# Mutating a nanobody against an EthD domain protein

The target is a bacterial EthD domain-containing protein: MHKLMVFIRRPADPAEFEERWSHEFVPRAERMPGVRRVTLTRVTGGLPGSLDLHLVHEFYFDDADTLRAAMESPEGRQAGQALMAFASAEVTLTFAEHLEMDLDNTPGAG

The starting nanobody, numbered sequentially along its chain, is: EVQLVESGGGVVQPGGSLRLSCVASRITRSLFLMAWYRQTPGNQRDWLATILLDWYTQYADSVKGRFTVSRDNAKNTVYLQMNSLRPEDTALYYCRDDDRGYWGQGTLVTVSS

Structure prediction before any mutation:
């Protein structure tokens, strides 16, 4: 699978940020065509020298072409514009290939 | 095959401004991820600025505040507005389609008195 990773650095007012993020960004982003899964990671702390992140929001697609098409769609453009209206200083976008493996040794493993 | 053609380079005095253009042709879908680079003799190409679609931009620290990337979707054109130019900005400037991996041929910018 491929994913859009939205890295969100610590904002000056996290409560205000999350209010706008949840009402202005999320509803639009979830309507992007081809989104298969959405995950949200709340960063609760880190060791000295770690990245100063608040949230990592990830949108999963079947492949890179589907991800690209979602971002080019009216829904994707509206979501991006809404996000940048309040979060341009805090946000970094990254594209990634996502790989998963289940390690339970279920019969049928090759 | 995507074709990128840069223009707008030239000779300018320190403190001056130039606007570079990158016109894309032979495209089957809209431009997604476009960037500007520059190169001096004997060195690698240095990344300067990126534009994703028409709303997300990033800049190298060396040009932040002086250079602005933008685009015109109707013309399939990406721009680099360069202000407060310095002699060290003298270079060959390239447009790249970072999504497809294609380079333009470059346009020369010379900053000298």
């Amino acid at each position: 699978m491929h994913k859009l990773m939205v890295f969100i650095r610590r904002p000056a007012d996290p409560a205000e940020f999350e209010e706008r993020w949840s009402h202005e960004f999320v509803p639009r982003a979830e309507r992007m065509p081809g989104v298969r899964r959405v995950t949200l990671t709340r960063v609760t702390g880190g060791l000295p020298g770690s990245l100063d992140l608040h949230l990592v929001h990830e949108f999963y697609f079947d492949d890179a072409d589907t991800l690209r098409a979602a971002m080019e769609s009216p829904e994707g453009r509206q979501a991006g514009q809404a996000l940048m209206a309040f979060a341009s200083a805090e946000v970094t976008l990254t594209f990634a290939e996502h790989l998963e493996m289940d390690l339970d040794n279920t019969p049928g493993a090759g | 095959e995507v074709q990128l053609v840069e223009s707008g380079g030239g000779v300018v005095q320190p403190g001056g401004s130039l606007r570079l253009s990158c016109v894309a042709s032979r495209i089957t879908r809209s431009l997604f991820l476009m960037a500007w680079y520059r190169q001096t003799p004997g060195n690698q190409r240095d990344w300067l600025a990126t534009i994703l679609l028409d709303w997300y931009t990033q800049y190298a620290d060396s040009v932040k505040g002086r250079f602005t990337v933008s685009r015109d979707n109707a013309k399939n054109t990406v721009y680099l507005q360069m202000n407060s130019l310095r002699p060290e900005d003298t270079a060959l400037y390239y447009c790249r389609d970072d999504d497809r991996g294609y380079w333009g041929q470059g346009t020369l910018v010379t900053v000298s008195s």

Every structure and effect here comes from computational prediction, not measurement.

## R29S/F32L

Problem: Binder Arg29 lies near the target's like-charged Arg68, and binder Phe32 packs against target Arg68, Met71, Glu72 and Phe95. Does R29S/F32L do anything to predicted binding?

Solution: Yes, it weakens it, and no reliable pose emerges. Losing the aromatic ring may outweigh any relief from repulsion, though neither mutation is tested alone.

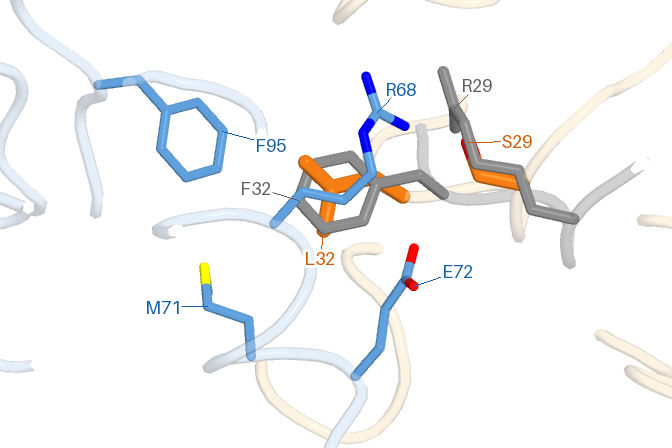
F32L and R29S near target Arg68, Met71, Glu72 and Phe95, with old side chains gray, new ones orange and target residues blue. Only one of the repeated predictions is pictured each time, with dashes for its possible hydrogen bonds; only those that persist from model to model count as bonds in the text.

## R29Y/F32N/D99W

Problem: This mutant replaces the same two residues plus binder Asp99, which forms a salt bridge with target Arg68. What's the verdict?

Solution: Unfavourable, with weaker predicted binding and an uncertain pose. Small, polar asparagine may be a poor substitute for Phe32, but the three effects cannot be separated.

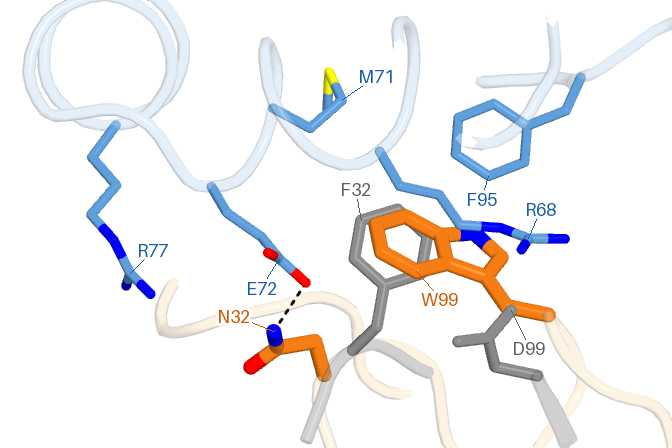
F32N and D99W near target Arg68, Met71, Glu72 and Phe95.

## F32Y/D54M/Y56M

Problem: Besides Phe32, this changes binder Asp54, salt-bridged to target Arg77, and binder Tyr56, which contacts target Met84 and Leu93 and hydrogen-bonds to the latter's backbone. How does it fare against the running best?

Solution: It is predicted to fare far worse, with no dependable pose. Giving up a salt bridge and a ring together is plausibly too costly.

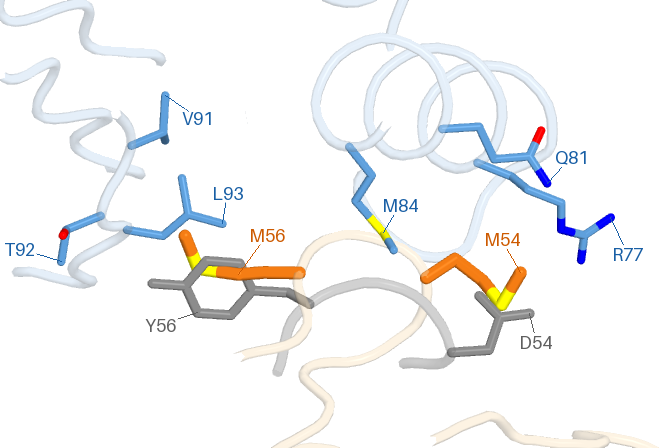
Y56M and D54M near target Arg77, Met84 and Leu93.

## Y56S

Problem: Only Tyr56 changes now, the ring lying against target Met84 and Leu93. Does Y56S affect binding at all?

Solution: Yes, it greatly weakens predicted binding, and the binder cannot be placed reliably. Serine keeps a hydroxyl but is probably too small to cover this hydrophobic patch.

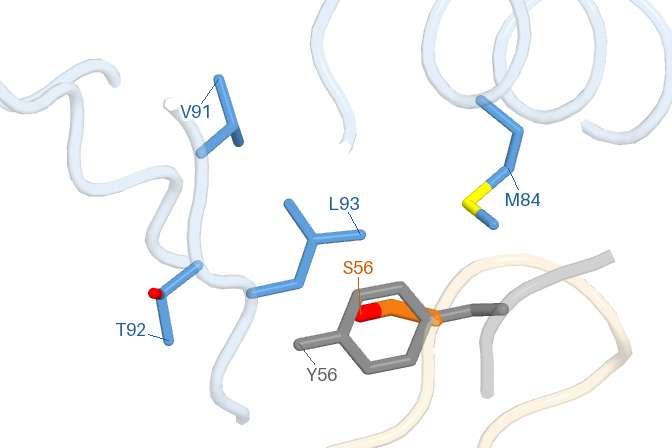
Y56S near target Met84, Val91, Thr92 and Leu93.

## L52P

Problem: Binder Leu52, in CDR2, rests on target Met71 and Phe95. What's the verdict on L52P?

Solution: Strongly unfavourable in the prediction, which finds no convincing pose. Proline has less reach and constrains the backbone, so it may distort the loop.

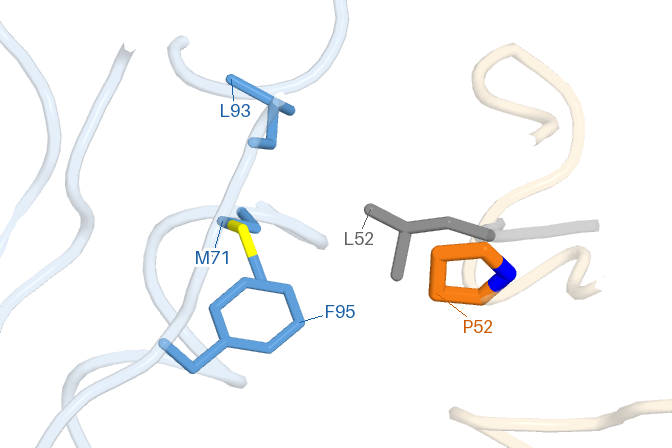
L52P near target Met71, Leu93 and Phe95.

## F32E/W55L/D99E

Problem: Binder Trp55 covers target Met71, Gly80, Met84 and Leu93. It changes along with the ring of Phe32 and the salt-bridging Asp99. How does this mutant compare with the running best?

Solution: It fares worse in the model, and the pose shifts. Leu55 meets target Arg77 and Gln81, while neither glutamate holds a steady contact. New contacts from binder Ser30, Leu31 and Tyr56 apparently cannot make up for the losses.

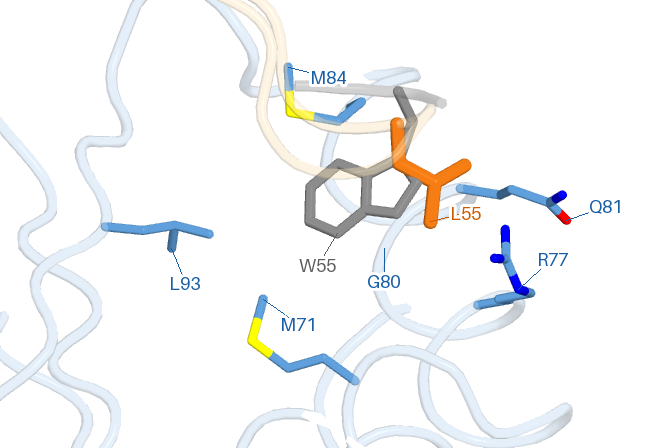
W55L near target Met71, Arg77, Gln81 and Met84.

## D99H

Problem: Asp99, in CDR3, pairs with target Arg68. Does D99H alone do anything to binding?

Solution: Yes, predicted binding drops sharply, leaving no trustworthy pose. Histidine probably forfeits the salt bridge without supplying enough packing in exchange.

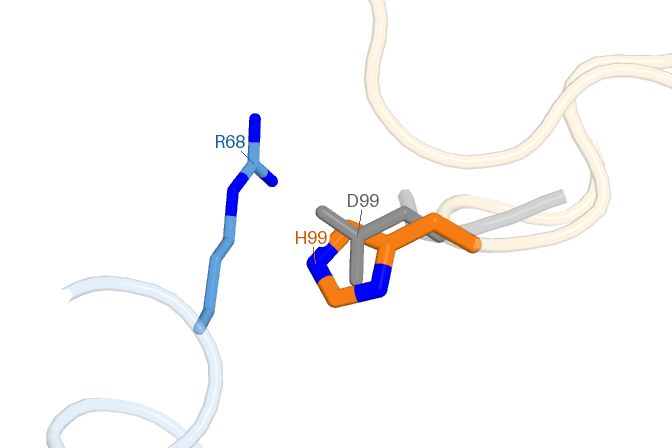
D99H near target Arg68.

## R29K/D99N

Problem: Both binder residues face target Arg68, Arg29 with like charge and Asp99 with opposite charge. What's the verdict on R29K/D99N?

Solution: Unfavourable, with weaker predicted binding. Both new residues only graze Arg68. Binder Ser30 gains a backbone hydrogen bond to it, but binder Arg100 brings positive charge close. The lost salt bridge is a likely cost.

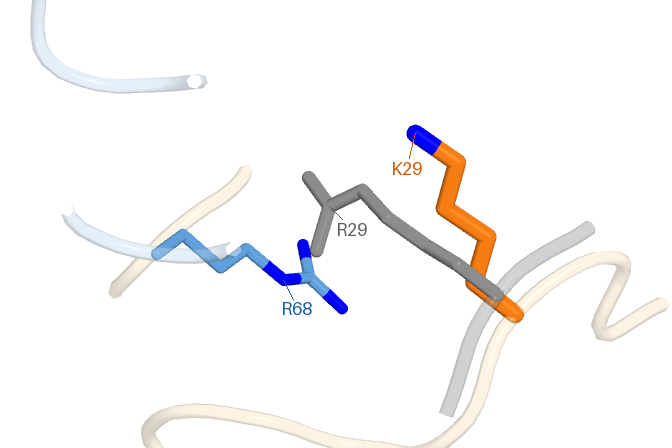
R29K near target Arg68.

## W55I

Problem: Trp55 spreads over target Met71, Gly80, Met84 and Leu93. How does W55I fare against the running best?

Solution: It is predicted to fare better and becomes the running best. Ile55 packs against target Arg77, Gly80 and Gln81. Binder Tyr56 loses its hydrogen bond but reaches target Gly80, binder Arg29 pairs with target Asp65, and binder Ser30 hydrogen-bonds to target Glu72. The compact, branched side chain seems to let the loops settle differently against the helices.

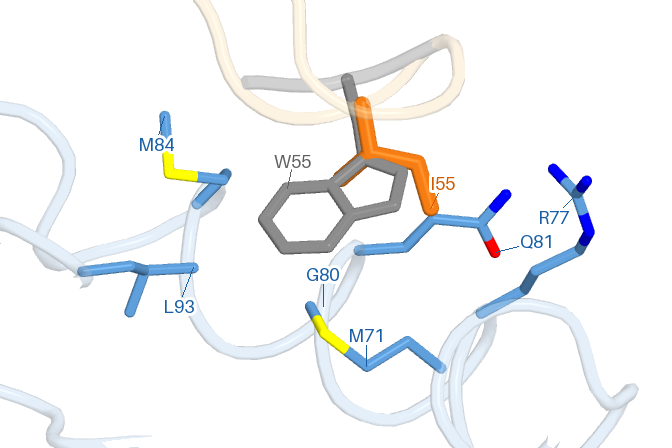
W55I near target Met71, Arg77, Gly80, Gln81 and Met84.

## R29K/L31I/D99W

Problem: Arg29 now pairs with target Asp65 while still near Arg68, binder Leu31 brushes target Glu72, and Asp99 bridges to target Arg68. Does this triple mutation change predicted binding?

Solution: Yes, it strengthens it, and all three mutations carry forward. Trp99 packs on target Ala64, Arg68 and Phe95. Lys29 and Ile31 only skim Arg68, and binder Ser30 loses its bond to target Glu72. A broad ring may more than replace the salt bridge, though no mutation is isolated. R29K and D99W each appeared in a weaker mutant earlier, so context evidently matters.

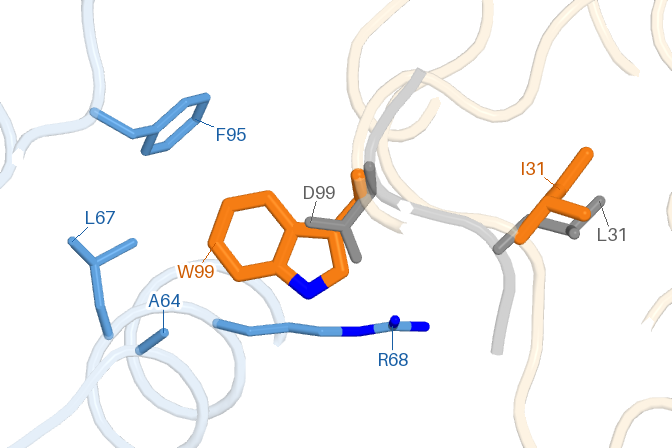
D99W and L31I near target Ala64, Leu67, Arg68 and Phe95.

## L52I/R100E

Problem: Leu52 contacts target Met71 and Phe95, and binder Arg100 sits near the positive target Arg68. What's the verdict on L52I/R100E?

Solution: Favourable: predicted binding improves, and both mutations join the running best. Ile52 lies against the target's strand residues Leu93 and Phe95, while Glu100 makes only slight contact with Arg68. Better hydrophobic fit, relief from repulsion, or both could be responsible.

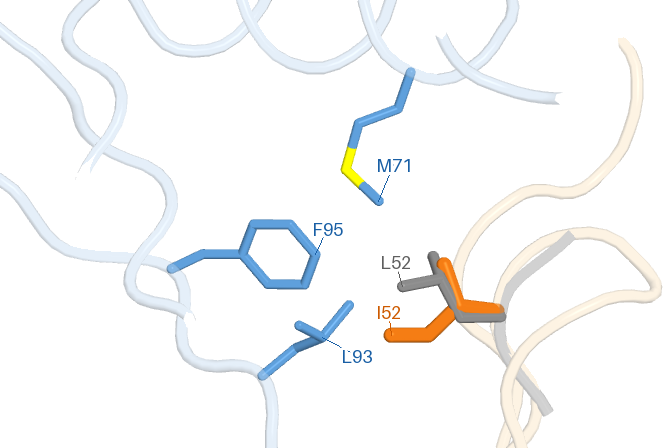
L52I near target Met71, Leu93 and Phe95.

## F32Y/I55W

Problem: Phe32 still contacts target Arg68, Met71, Glu72 and Phe95, and Ile55 meets target Arg77, Gly80 and Gln81. How does F32Y/I55W compare with the running best?

Solution: It fares far worse in the prediction. Tyr32 misses Phe95. Trp55 regains its broad footprint, and binder Tyr56 recovers its hydrogen bond but leaves target Met71 and Gly80. Tryptophan may displace its neighbour, though Tyr32 could share the blame.

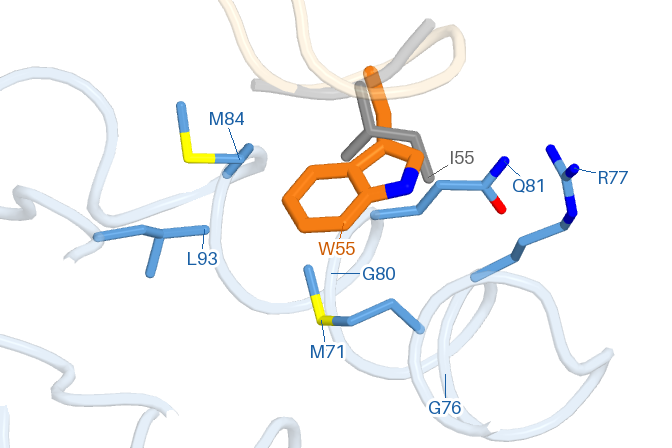
I55W near target Met71, Gly80, Gln81, Met84 and Leu93.

## L53G/Y56W/E100P

Problem: Binder Leu53 rests on target Met71 and Arg77, Tyr56 covers target Met71, Gly80, Met84 and Leu93, and Glu100 grazes target Arg68. Does changing all three affect binding?

Solution: Yes, the model has it much weaker. Trp56 reaches as far as target Phe25 and hydrogen-bonds to the backbone of target Met71, but Gly53 and Pro100 hold no steady contact. Binder Ser30, Leu33 and Trp99 lose contacts too, suggesting that local gains come at the expense of the wider fit.

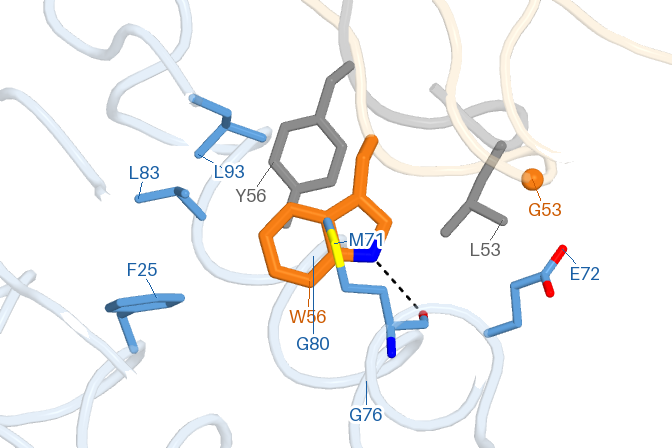
Y56W and L53G near target Phe25, Met71, Gly80 and Leu93.

## S30E/F32Y/L53E

Problem: Binder Ser30 makes a backbone hydrogen bond with target Arg68, while Phe32 and Leu53 both lean on target Met71. What's the verdict on S30E/F32Y/L53E?

Solution: Very unfavourable, with much weaker predicted binding. Glu30 keeps the bond. Glu53 bridges to target Arg77 but approaches the like-charged target Glu72. Tyr32 again misses target Phe95, and positions 32, 53 and 56 all leave Met71. Added polarity probably spoils this hydrophobic centre.

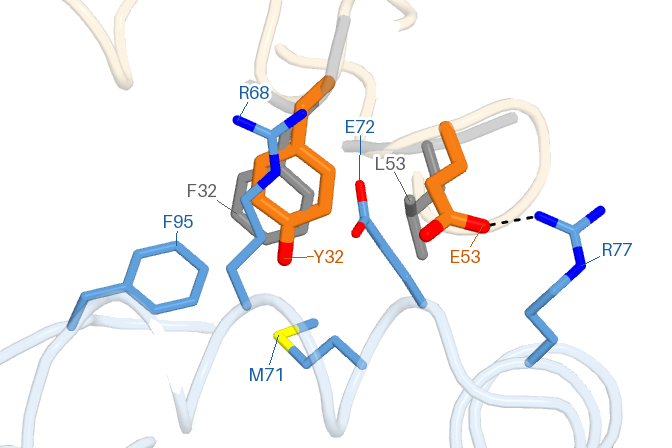
F32Y and L53E near target Met71, Glu72, Arg77 and Phe95.

## Q58N

Problem: Binder Gln58 just brushes target Thr92. How does Q58N fare against the running best?

Solution: It is predicted to fare about equally and is not kept. The shorter Asn58 has no lasting contact, suggesting that the original touch contributes little.

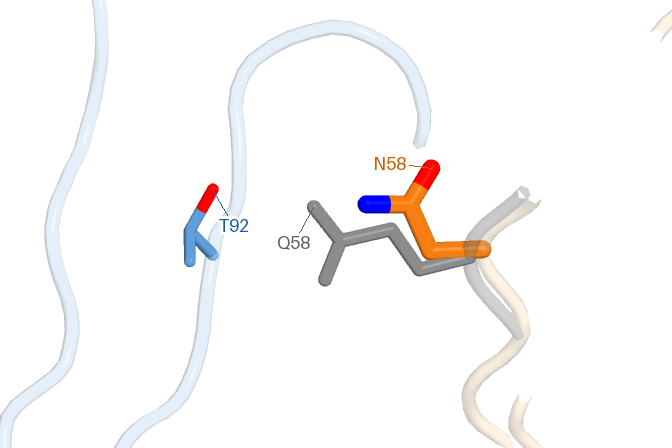
Q58N near target Thr92.

## I52T/I55L

Problem: Ile52 sits on target Leu93 and Phe95, and Ile55 on target Arg77, Gly80 and Gln81. Does I52T/I55L do anything to binding?

Solution: Yes, it weakens predicted binding greatly. Both replacements touch the target only lightly, although binder Gln58 gains a hydrogen bond to the backbone of target Leu93. Threonine is smaller and more polar, and leucine branches differently, so either could loosen the packing.

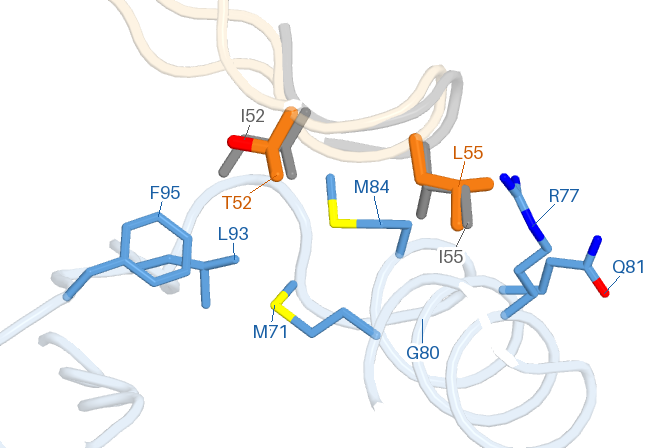
I55L and I52T near target Met71, Arg77, Gln81 and Phe95.

## L33P/L53P

Problem: Binder Leu33 packs against target Phe95, and Leu53 against target Met71 and Arg77. What's the verdict on L33P/L53P?

Solution: Unfavourable, with far weaker predicted binding. Pro33 hardly reaches Phe95. New hydrogen bonds appear, including a backbone one between Pro53 and Arg77, but binder Ile52 leaves target Phe95 and binder Ile55 leaves target Gly80 and Gln81. The prolines probably reshape the loops at the cost of packing.

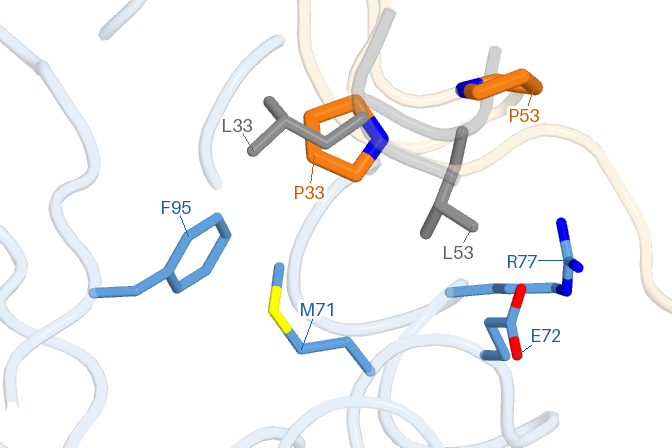
L53P and L33P near target Met71, Glu72, Arg77 and Phe95.

## T28P

Problem: Binder Thr28, in CDR1, has no steady contact with the target. How does T28P compare with the running best?

Solution: It fares about equally in the model and is not kept. Pro28 also stays clear of the target, which probably explains why proline is tolerated here.

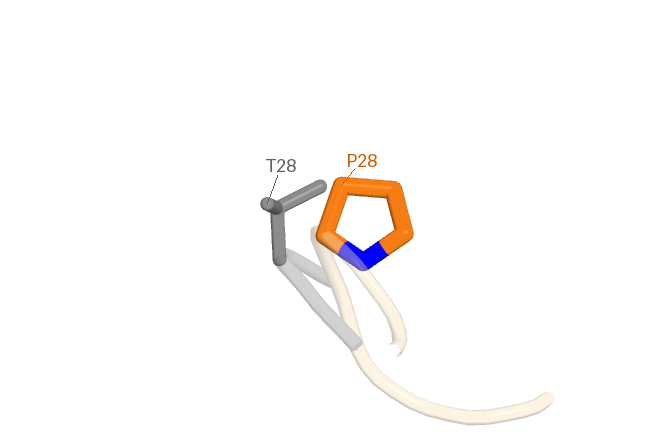
T28P, with no target residue close enough to draw.

## What this target wants

The best design carries R29K/L31I/L52I/W55I/D99W/R100E. It is predicted to bind far better than the start, with a confidently modelled interface.

Its sequence is: EVQLVESGGGVVQPGGSLRLSCVASRITKSIFLMAWYRQTPGNQRDWLATIILDIYTQYADSVKGRFTVSRDNAKNTVYLQMNSLRPEDTALYYCRDDWEGYWGQGTLVTVSS

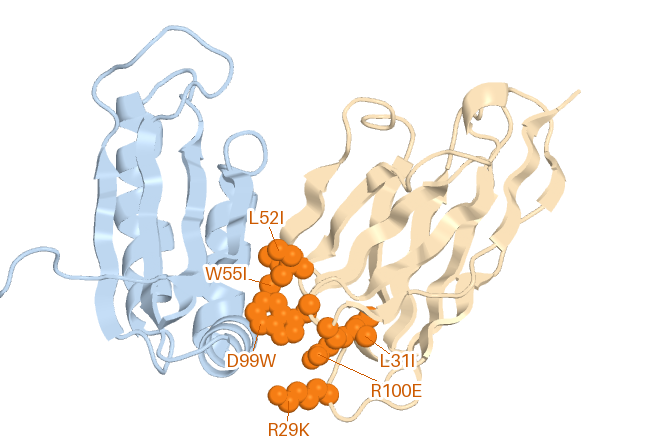
The final complex, with the target pale blue, the binder pale orange and mutated side chains as orange spheres.

The predictions favour hydrophobic coverage of target Met71, Met84, Leu93 and Phe95. On the binder, that means phenylalanine at 32, tyrosine at 56, leucine at 33 and 53, and isoleucine at 52. Position 55 prefers compact isoleucine to tryptophan against the helix bearing target Arg77, Gly80 and Gln81, while binder Asp54 keeps its salt bridge to Arg77.

Around target Arg68, the favoured combination is binder Trp99 and Lys29 for packing, a backbone hydrogen bond from Ser30, and no positive charge at 100. Binder positions 28 and 58 tolerate the changes tried.

The predictions argue against small or polar side chains in the hydrophobic centre, prolines at packing positions, and new hydrogen bonds bought by giving up packing. Every mutant replacing binder Phe32 scores worse, though always alongside other mutations.